# Side-chain replacements in a minibinder for Modifier of suppressor tRNAs

A phenylalanine projects from a helix of the target, Modifier of suppressor tRNAs, at a site that combines hydrophobic and charged residues from helices, strands and loops.

Target sequence: MRIPKEFFLDVMFTDKLSVVEKSHEEHLCYTTSLYVFEGNTRIAILEREITDKGTNWFLKEGIYEQLKAML

Starting minibinder, 75 residues: MKVSEKVRKKAGKQIKKLLKGIDLTNEEEYKVVEYMKKVRELEATSKSDEEFEEKFEVILKDFEKFIEKVKKRQQ

Co-folded model of the target and the binder:
């Protein structure tokens, strides 16, 4: 699911949830993943993909409306 | 990690504020990634909140200049 950039940034910098940030570069694609936790339970995975064709933001795991309400 | 969650989150909010409402090219997105790598490395290597805040101010000043250049490009 594609998501707005601003939503990705809101999750990346939130002080309301535990977020683990990981990045890697592969095949001209720079990927940043946000692993979002409520306690010890992973509730979402977000992803930013930077390529020569554009930058895109995704919700890979989780429910958008539920995550948005928790911010 | 020697840098407190409070100080790290304060730094993150300052960065988020500068990025709000800014459209970046892919090259500029890469620049933001480079700045964030510096911040994350500083978080991991600083021996105190005071060391982090002092050195983060240098990174933040540089980042502010970058954002000002982006805003001028968009005018």
């Amino acid at each position: 699911m594609r998501i707005p950039k601003e939503f990705f940034l809101d999750v990346m910098f939130t002080d309301k949830l535990s977020v683990v940030e990981k990045s890697h570069e592969e095949h001209l694609c720079y990927t940043t993943s946000l692993y979002v936790f409520e306690g010890n339970t992973r509730i979402a995975i977000l992803e930013r993909e930077i390529t020569d064709k554009g930058t895109n933001w995704f919700l890979k795991e989780g429910i958008y409306e539920q995550l948005k309400a928790m911010l | 990690m020697k840098v407190s969650e409070k100080v790290r989150k304060k730094a993150g909010k300052q960065i988020k504020k500068l990025l709000k409402g800014i459209d970046l090219t892919n090259e500029e997105e890469y620049k933001v990634v480079e700045y964030m790598k510096k911040v994350r490395e500083l978080e991991a290597t600083s021996k105190s909140d005071e060391e982090f805040e002092e050195k983060f101010e240098v990174i933040l000043k540089d980042f502010e200049k970058f954002i000002e250049k982006v805003k001028k490009r968009q005018q």

The binder's first helix lies against target L9, D10, F13 and D15. The following loop passes target K5 and E6, and the second helix crosses the strands bearing target E21, Y30, I50 and T55. All structures are computed, and each effect comes from comparing predicted interfaces, not from measurement. Every variant is built on the best design so far, called the template.

1. Carrying E29F, the binder is predicted to attach less firmly. In the second helix, E29 forms a salt bridge with target K5 and rests on target I50 and T55. Phenylalanine cannot pair with the lysine, which may explain why the variant has no reliable placement.

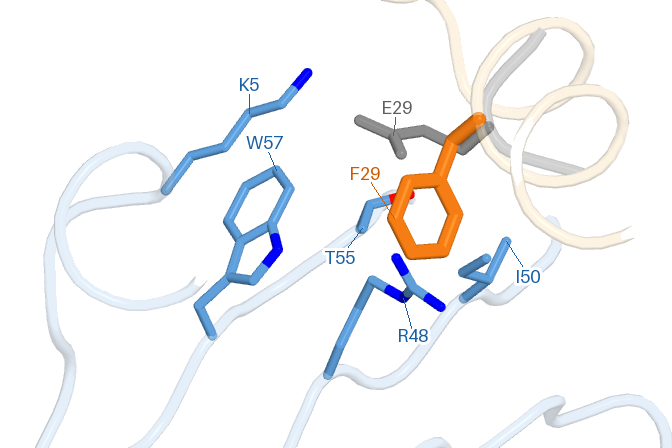
E29F, overlaid on the template's pose, near target K5, I50 and T55; close-ups show old side chains gray, new ones orange and target residues blue. The close-ups each come from a single predicted structure, whose polar contacts are dashed; some don't hold up in repeat predictions, and the text doesn't count them.

2. If K16V with E29Q is tested, it should come out behind the template. K16, in the first helix, pairs with target D10 and leans on target F13. The new contacts are uncertain, but the two neutral side chains give up a salt bridge each.

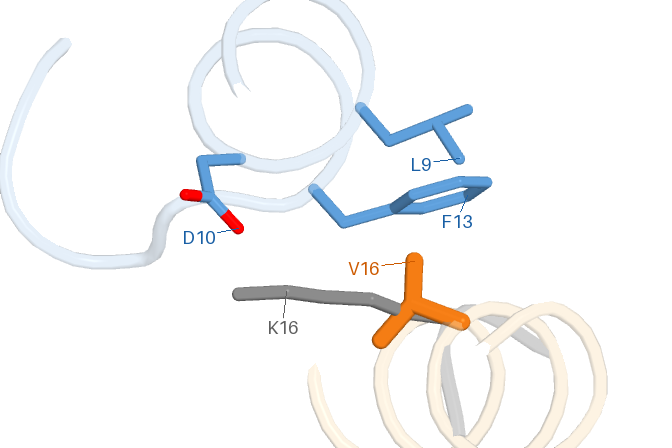
K16V, overlaid on the template's pose, near target L9, D10 and F13.

3. The expected effect of G21R, E29Y and V33E on affinity is strongly detrimental. No dependable arrangement emerges. Losing the charge partner of target K5 may contribute, as may placing a carboxylate where V33 meets the ring of target Y30.

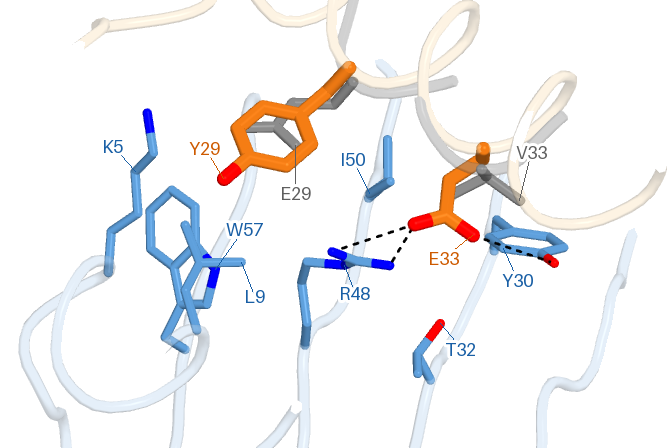
E29Y and V33E near target K5, Y30 and I50.

4. With G12K and E29D in place, the binder is predicted to bind far worse. G12 only grazes target F13, so lysine may crowd that spot, while the shorter aspartate may fall short of target K5. The modelled complex is too uncertain to settle either point.

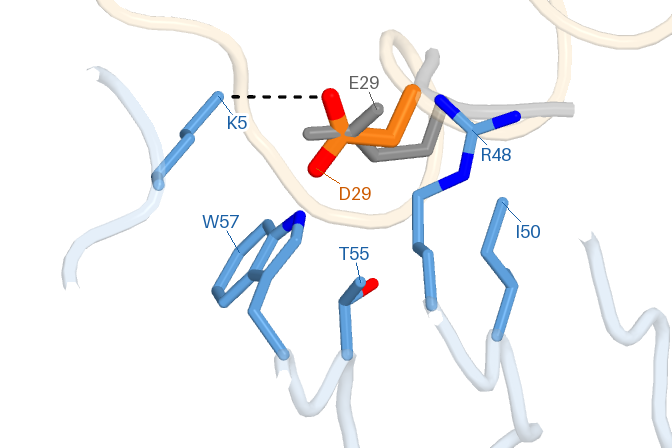
E29D near target K5, I50 and T55.

5. Carrying K16Y, E29N and R40K, the binder is expected to hold less firmly. The original residues form salt bridges with target D10, K5 and E21, respectively. Only position 40 keeps its charge, and without a clear placement the three effects remain unresolved.

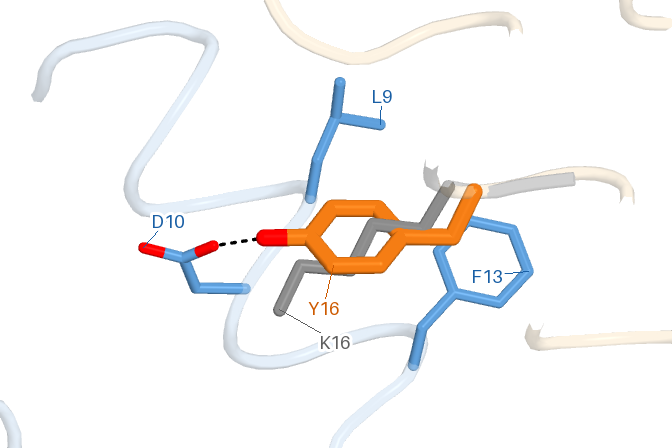
K16Y beside target L9, D10 and F13.

6. If K16I is tested, it should trail the template. Its position on the target is unclear, but isoleucine cannot bond to target D10, suggesting that hydrophobic bulk alone is insufficient here.

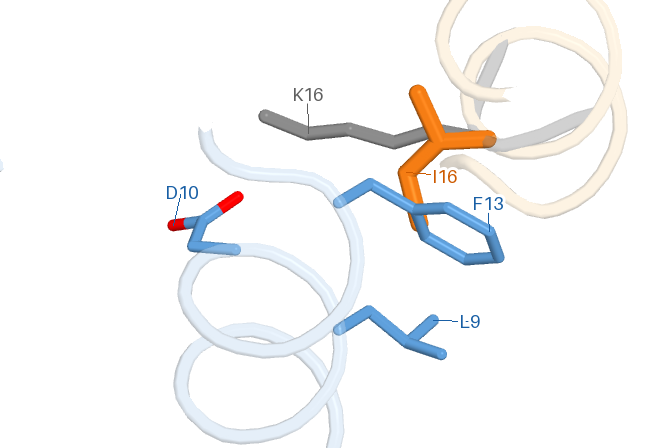
K16I, overlaid on the template's pose, beside target L9, D10 and F13.

7. From K20L with G21R, little effect on affinity is expected. In the loop, L20 settles against target E6, which lysine only brushed, while position 21 loses its backbone hydrogen bond to that glutamate. Gain and loss may cancel, and neither replacement is kept.

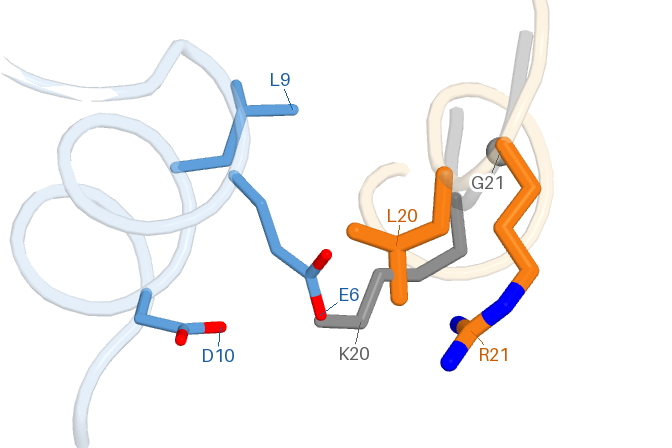
K20L and G21R near target E6, L9 and D10.

8. With N26L, E29D and V33W in place, predicted binding is much worse, and no convincing complex forms. N26 hydrogen-bonds to the backbone of target T51 and T55 and to the latter's side chain. Leucine's side chain cannot do this, although the shortened acid and bulky tryptophan may also matter.

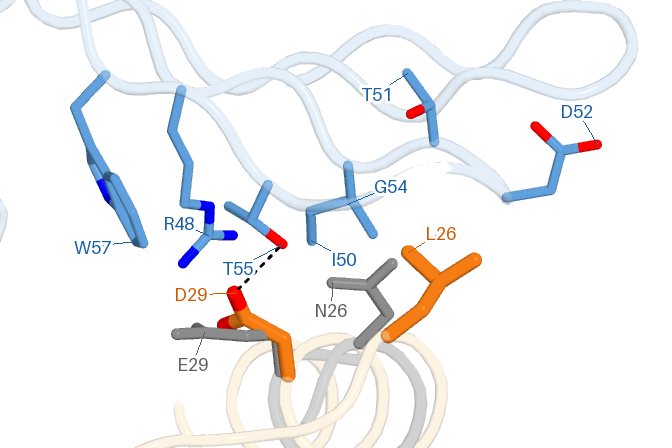
N26L and E29D near target I50, T51, G54 and T55.

9. Carrying N26D, Y30N and R40K, the binder is predicted to attach less firmly. Aspartate lacks the amide donor of N26, and asparagine lacks the ring that binder Y30 lays against target Y30 and I50. Either loss could count, but the new geometry is undetermined.

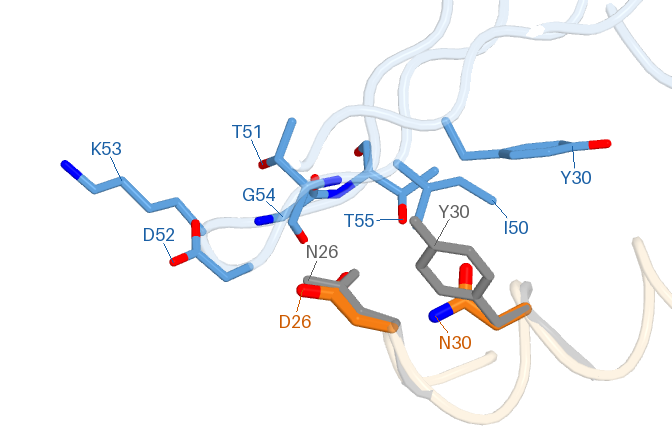
N26D and Y30N, overlaid on the template's pose, near target Y30, I50, T51 and T55.

10. If K9N is tested, it should come out ahead of the template. This first-helix position stays against target D15 but loses its hydrogen bond to that residue's backbone, so the contacts do not explain the gain. The variant becomes the template.

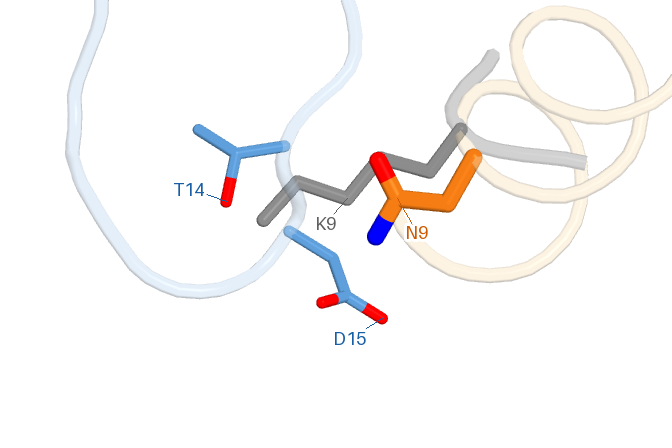
K9N beside target T14 and D15.

11. The predicted effect of K16Y with Y30W on affinity is detrimental. Y16 trades the salt bridge with target D10 for a hydrogen bond and reaches target L9. W30 extends beyond target Y30 to target C29, I50 and T51, and binder K37 pairs with target E25. However, binder N9 and L19 lose their packing against target D15 and L9, perhaps outweighing these additions.

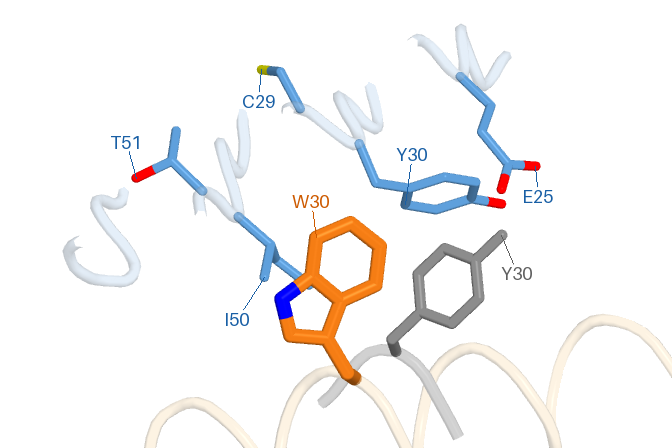
Y30W near target C29, Y30, I50 and T51.

12. With N9E and K16Y in place, the binder is expected to bind far worse. No trustworthy placement is found. Both replacements make the first helix more negative opposite target D15 and D10, so unfavorable electrostatics is a plausible cause.

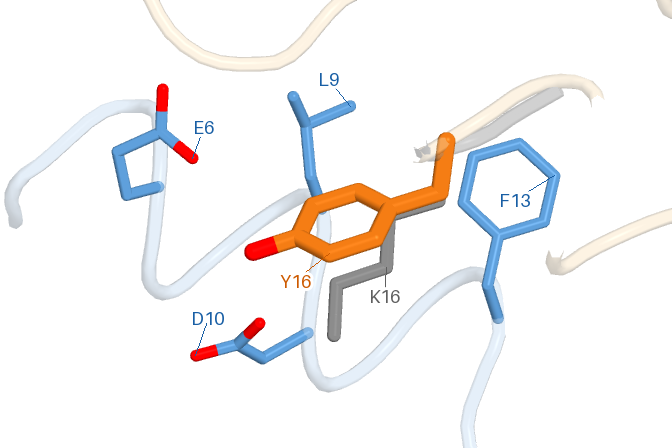
K16Y, overlaid on the template's pose, near target L9, D10 and F13.

13. Carrying K16Y, L24T and Y30W, the binder is predicted to attach more firmly, and all three enter the template. In the loop, T24 hydrogen-bonds to target K5, which leucine scarcely reached. Y16, W30 and K37 repeat their contacts from variant 11, while W30 adds target L28 and L19 adds target F13. Only L24T separates the two variants, so threonine makes the difference in this background.

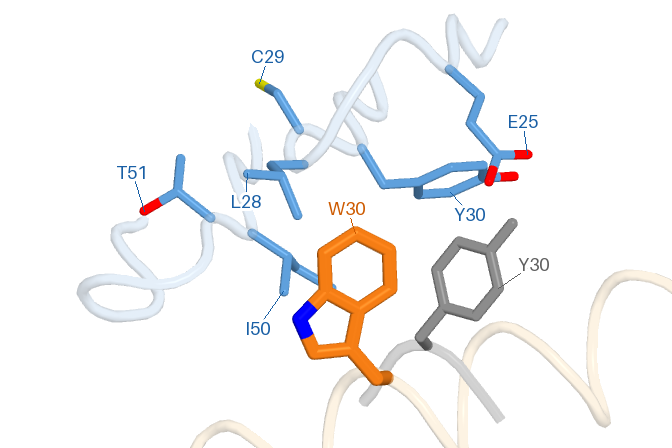
Y30W near target L28, C29, Y30, I50 and T51.

14. If I15V with V33A is tested, it should outperform the template, and both are carried forward. The smaller side chains still touch target F13 and Y30, respectively. Binder E29 gains target W57 and M36 gains target M12, though K37 leaves target Y30. Trimming may let the helices seat more closely.

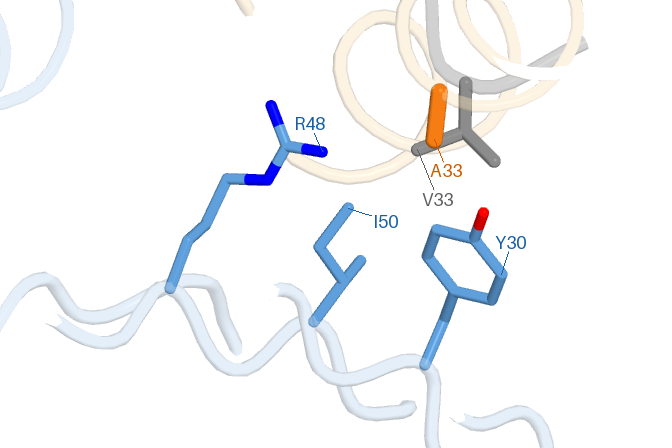
V33A beside target Y30, R48 and I50.

15. The computed effect of T24Q on affinity is strongly detrimental. Glutamine also hydrogen-bonds to target K5, so the contacts leave the loss unexplained. The short, branched threonine may support the loop's shape better.

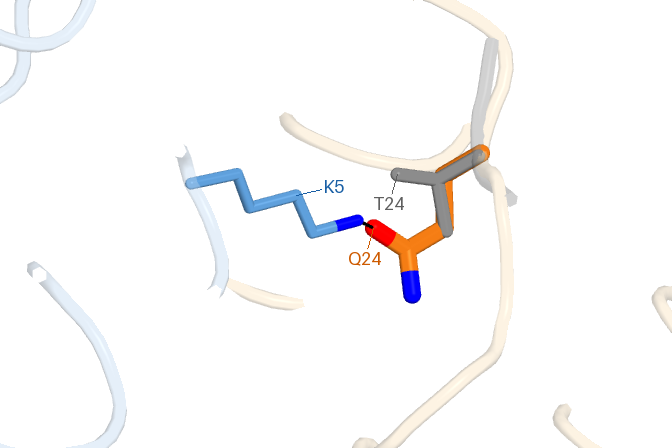
T24Q beside target K5.

16. With N9K, D23P and I67M in place, the binder is predicted to bind better, and the template takes all three. N9 had only skimmed target D15, whereas K9 hydrogen-bonds to the backbone of target T14. P23 now grazes target K5 and may stiffen the loop, while position 67, in the third helix, still makes no lasting contact. No single replacement can be credited, especially as asparagine outdid lysine in variant 10.

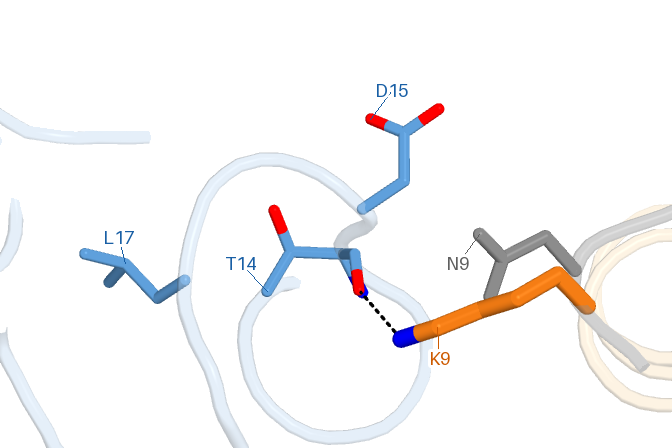
N9K near target T14, D15 and L17.

17. Carrying T24Y, E29D and R40N, the binder is expected to attach far less firmly. Y24 lies against target K5 and bonds to it through the backbone instead. D29 hydrogen-bonds to target T55 but loses target K5 and W57, and N40 keeps only a hydrogen bond to target E21. Losing two salt bridges probably contributes.

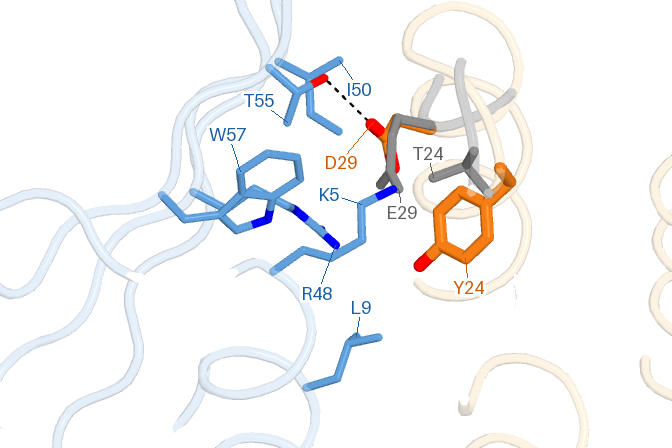
E29D and T24Y near target K5, I50, T55 and W57.

18. If Y16Q, W30Y and M36E are tested together, they should fall behind the template. Q16 keeps the bond to target D10 but loses target L9. Binder Y30 bonds to the backbone of target I50 yet covers less surface than tryptophan. E36 leaves target F13 and pairs with target R48, but sits near the like charge of target E21. Reduced packing and repulsion may both count.

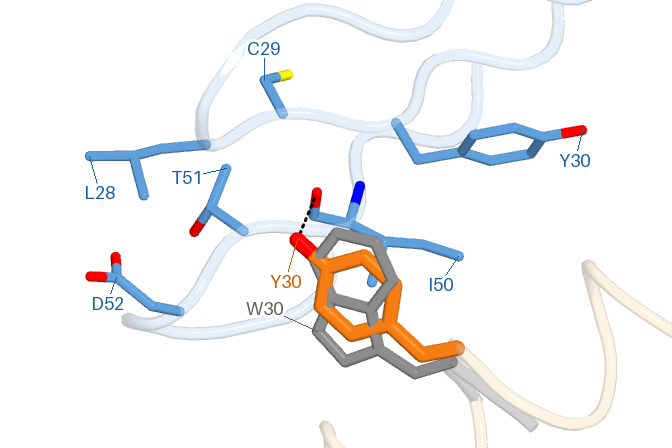
W30Y near target L28, Y30, I50 and T51.

19. With L19A and E29L in place, predicted binding is much worse, with no well-defined complex. Alanine is probably too short to cover target L9 and F13 as L19 does, and L29 cannot form the salt bridge with target K5.

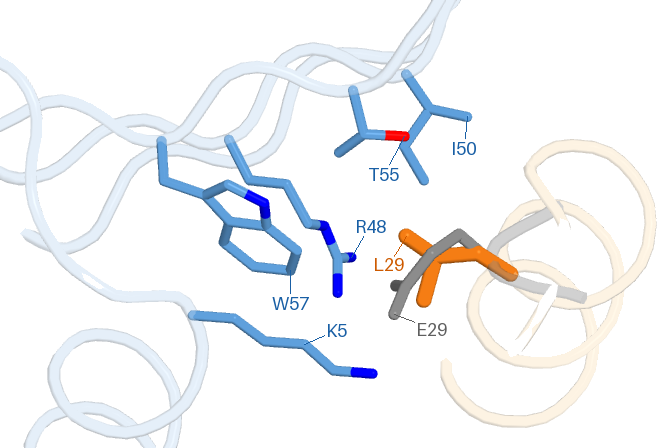
E29L near target K5, T55 and W57.

Variant 16 is the best design, with a confidently modelled interface and far better predicted binding than the start. It carries I15V, K16Y, D23P, L24T, Y30W, V33A and I67M.

Final sequence: MKVSEKVRKKAGKQVYKLLKGIPTTNEEEWKVAEYMKKVRELEATSKSDEEFEEKFEVILKDFEKFMEKVKKRQQ

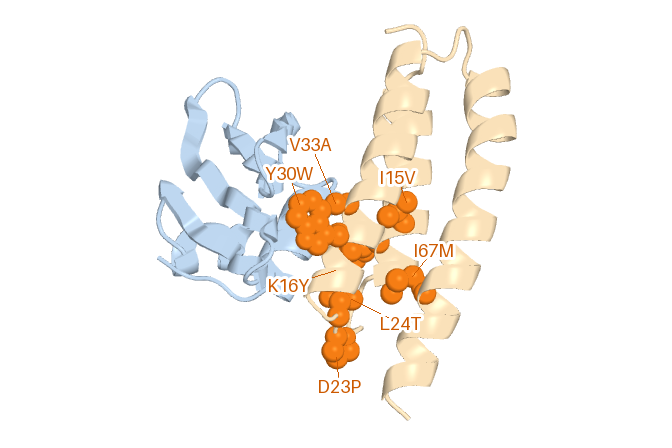
The final complex, with the target pale blue, the binder pale orange and side chains that differ from the start as orange spheres.

The predictions favor a binder that covers two hydrophobic patches. Binder V15, Y16, L19 and M36 gather around target F13, with Y16 also bonding to target D10. Over the target's strands, a broad W30 and a small A33 meet target Y30. The aromatic pair at positions 16 and 30 comes out ahead only alongside threonine at 24.

Around these patches, the predictions favor matched polar groups: binder E29 and T24 for target K5, the amide of N26 for target T51 and T55, and positive K13, K37 and R40 for target D15, E25 and E21. Every variant replacing E29 fares worse, although only E29F isolates that position. The predictions also argue against isoleucine at 16 and glutamine at 24 and, less certainly because other replacements accompany them, against acids at 9, 26, 33 or 36, a bulky residue at 33 and a small one at 19.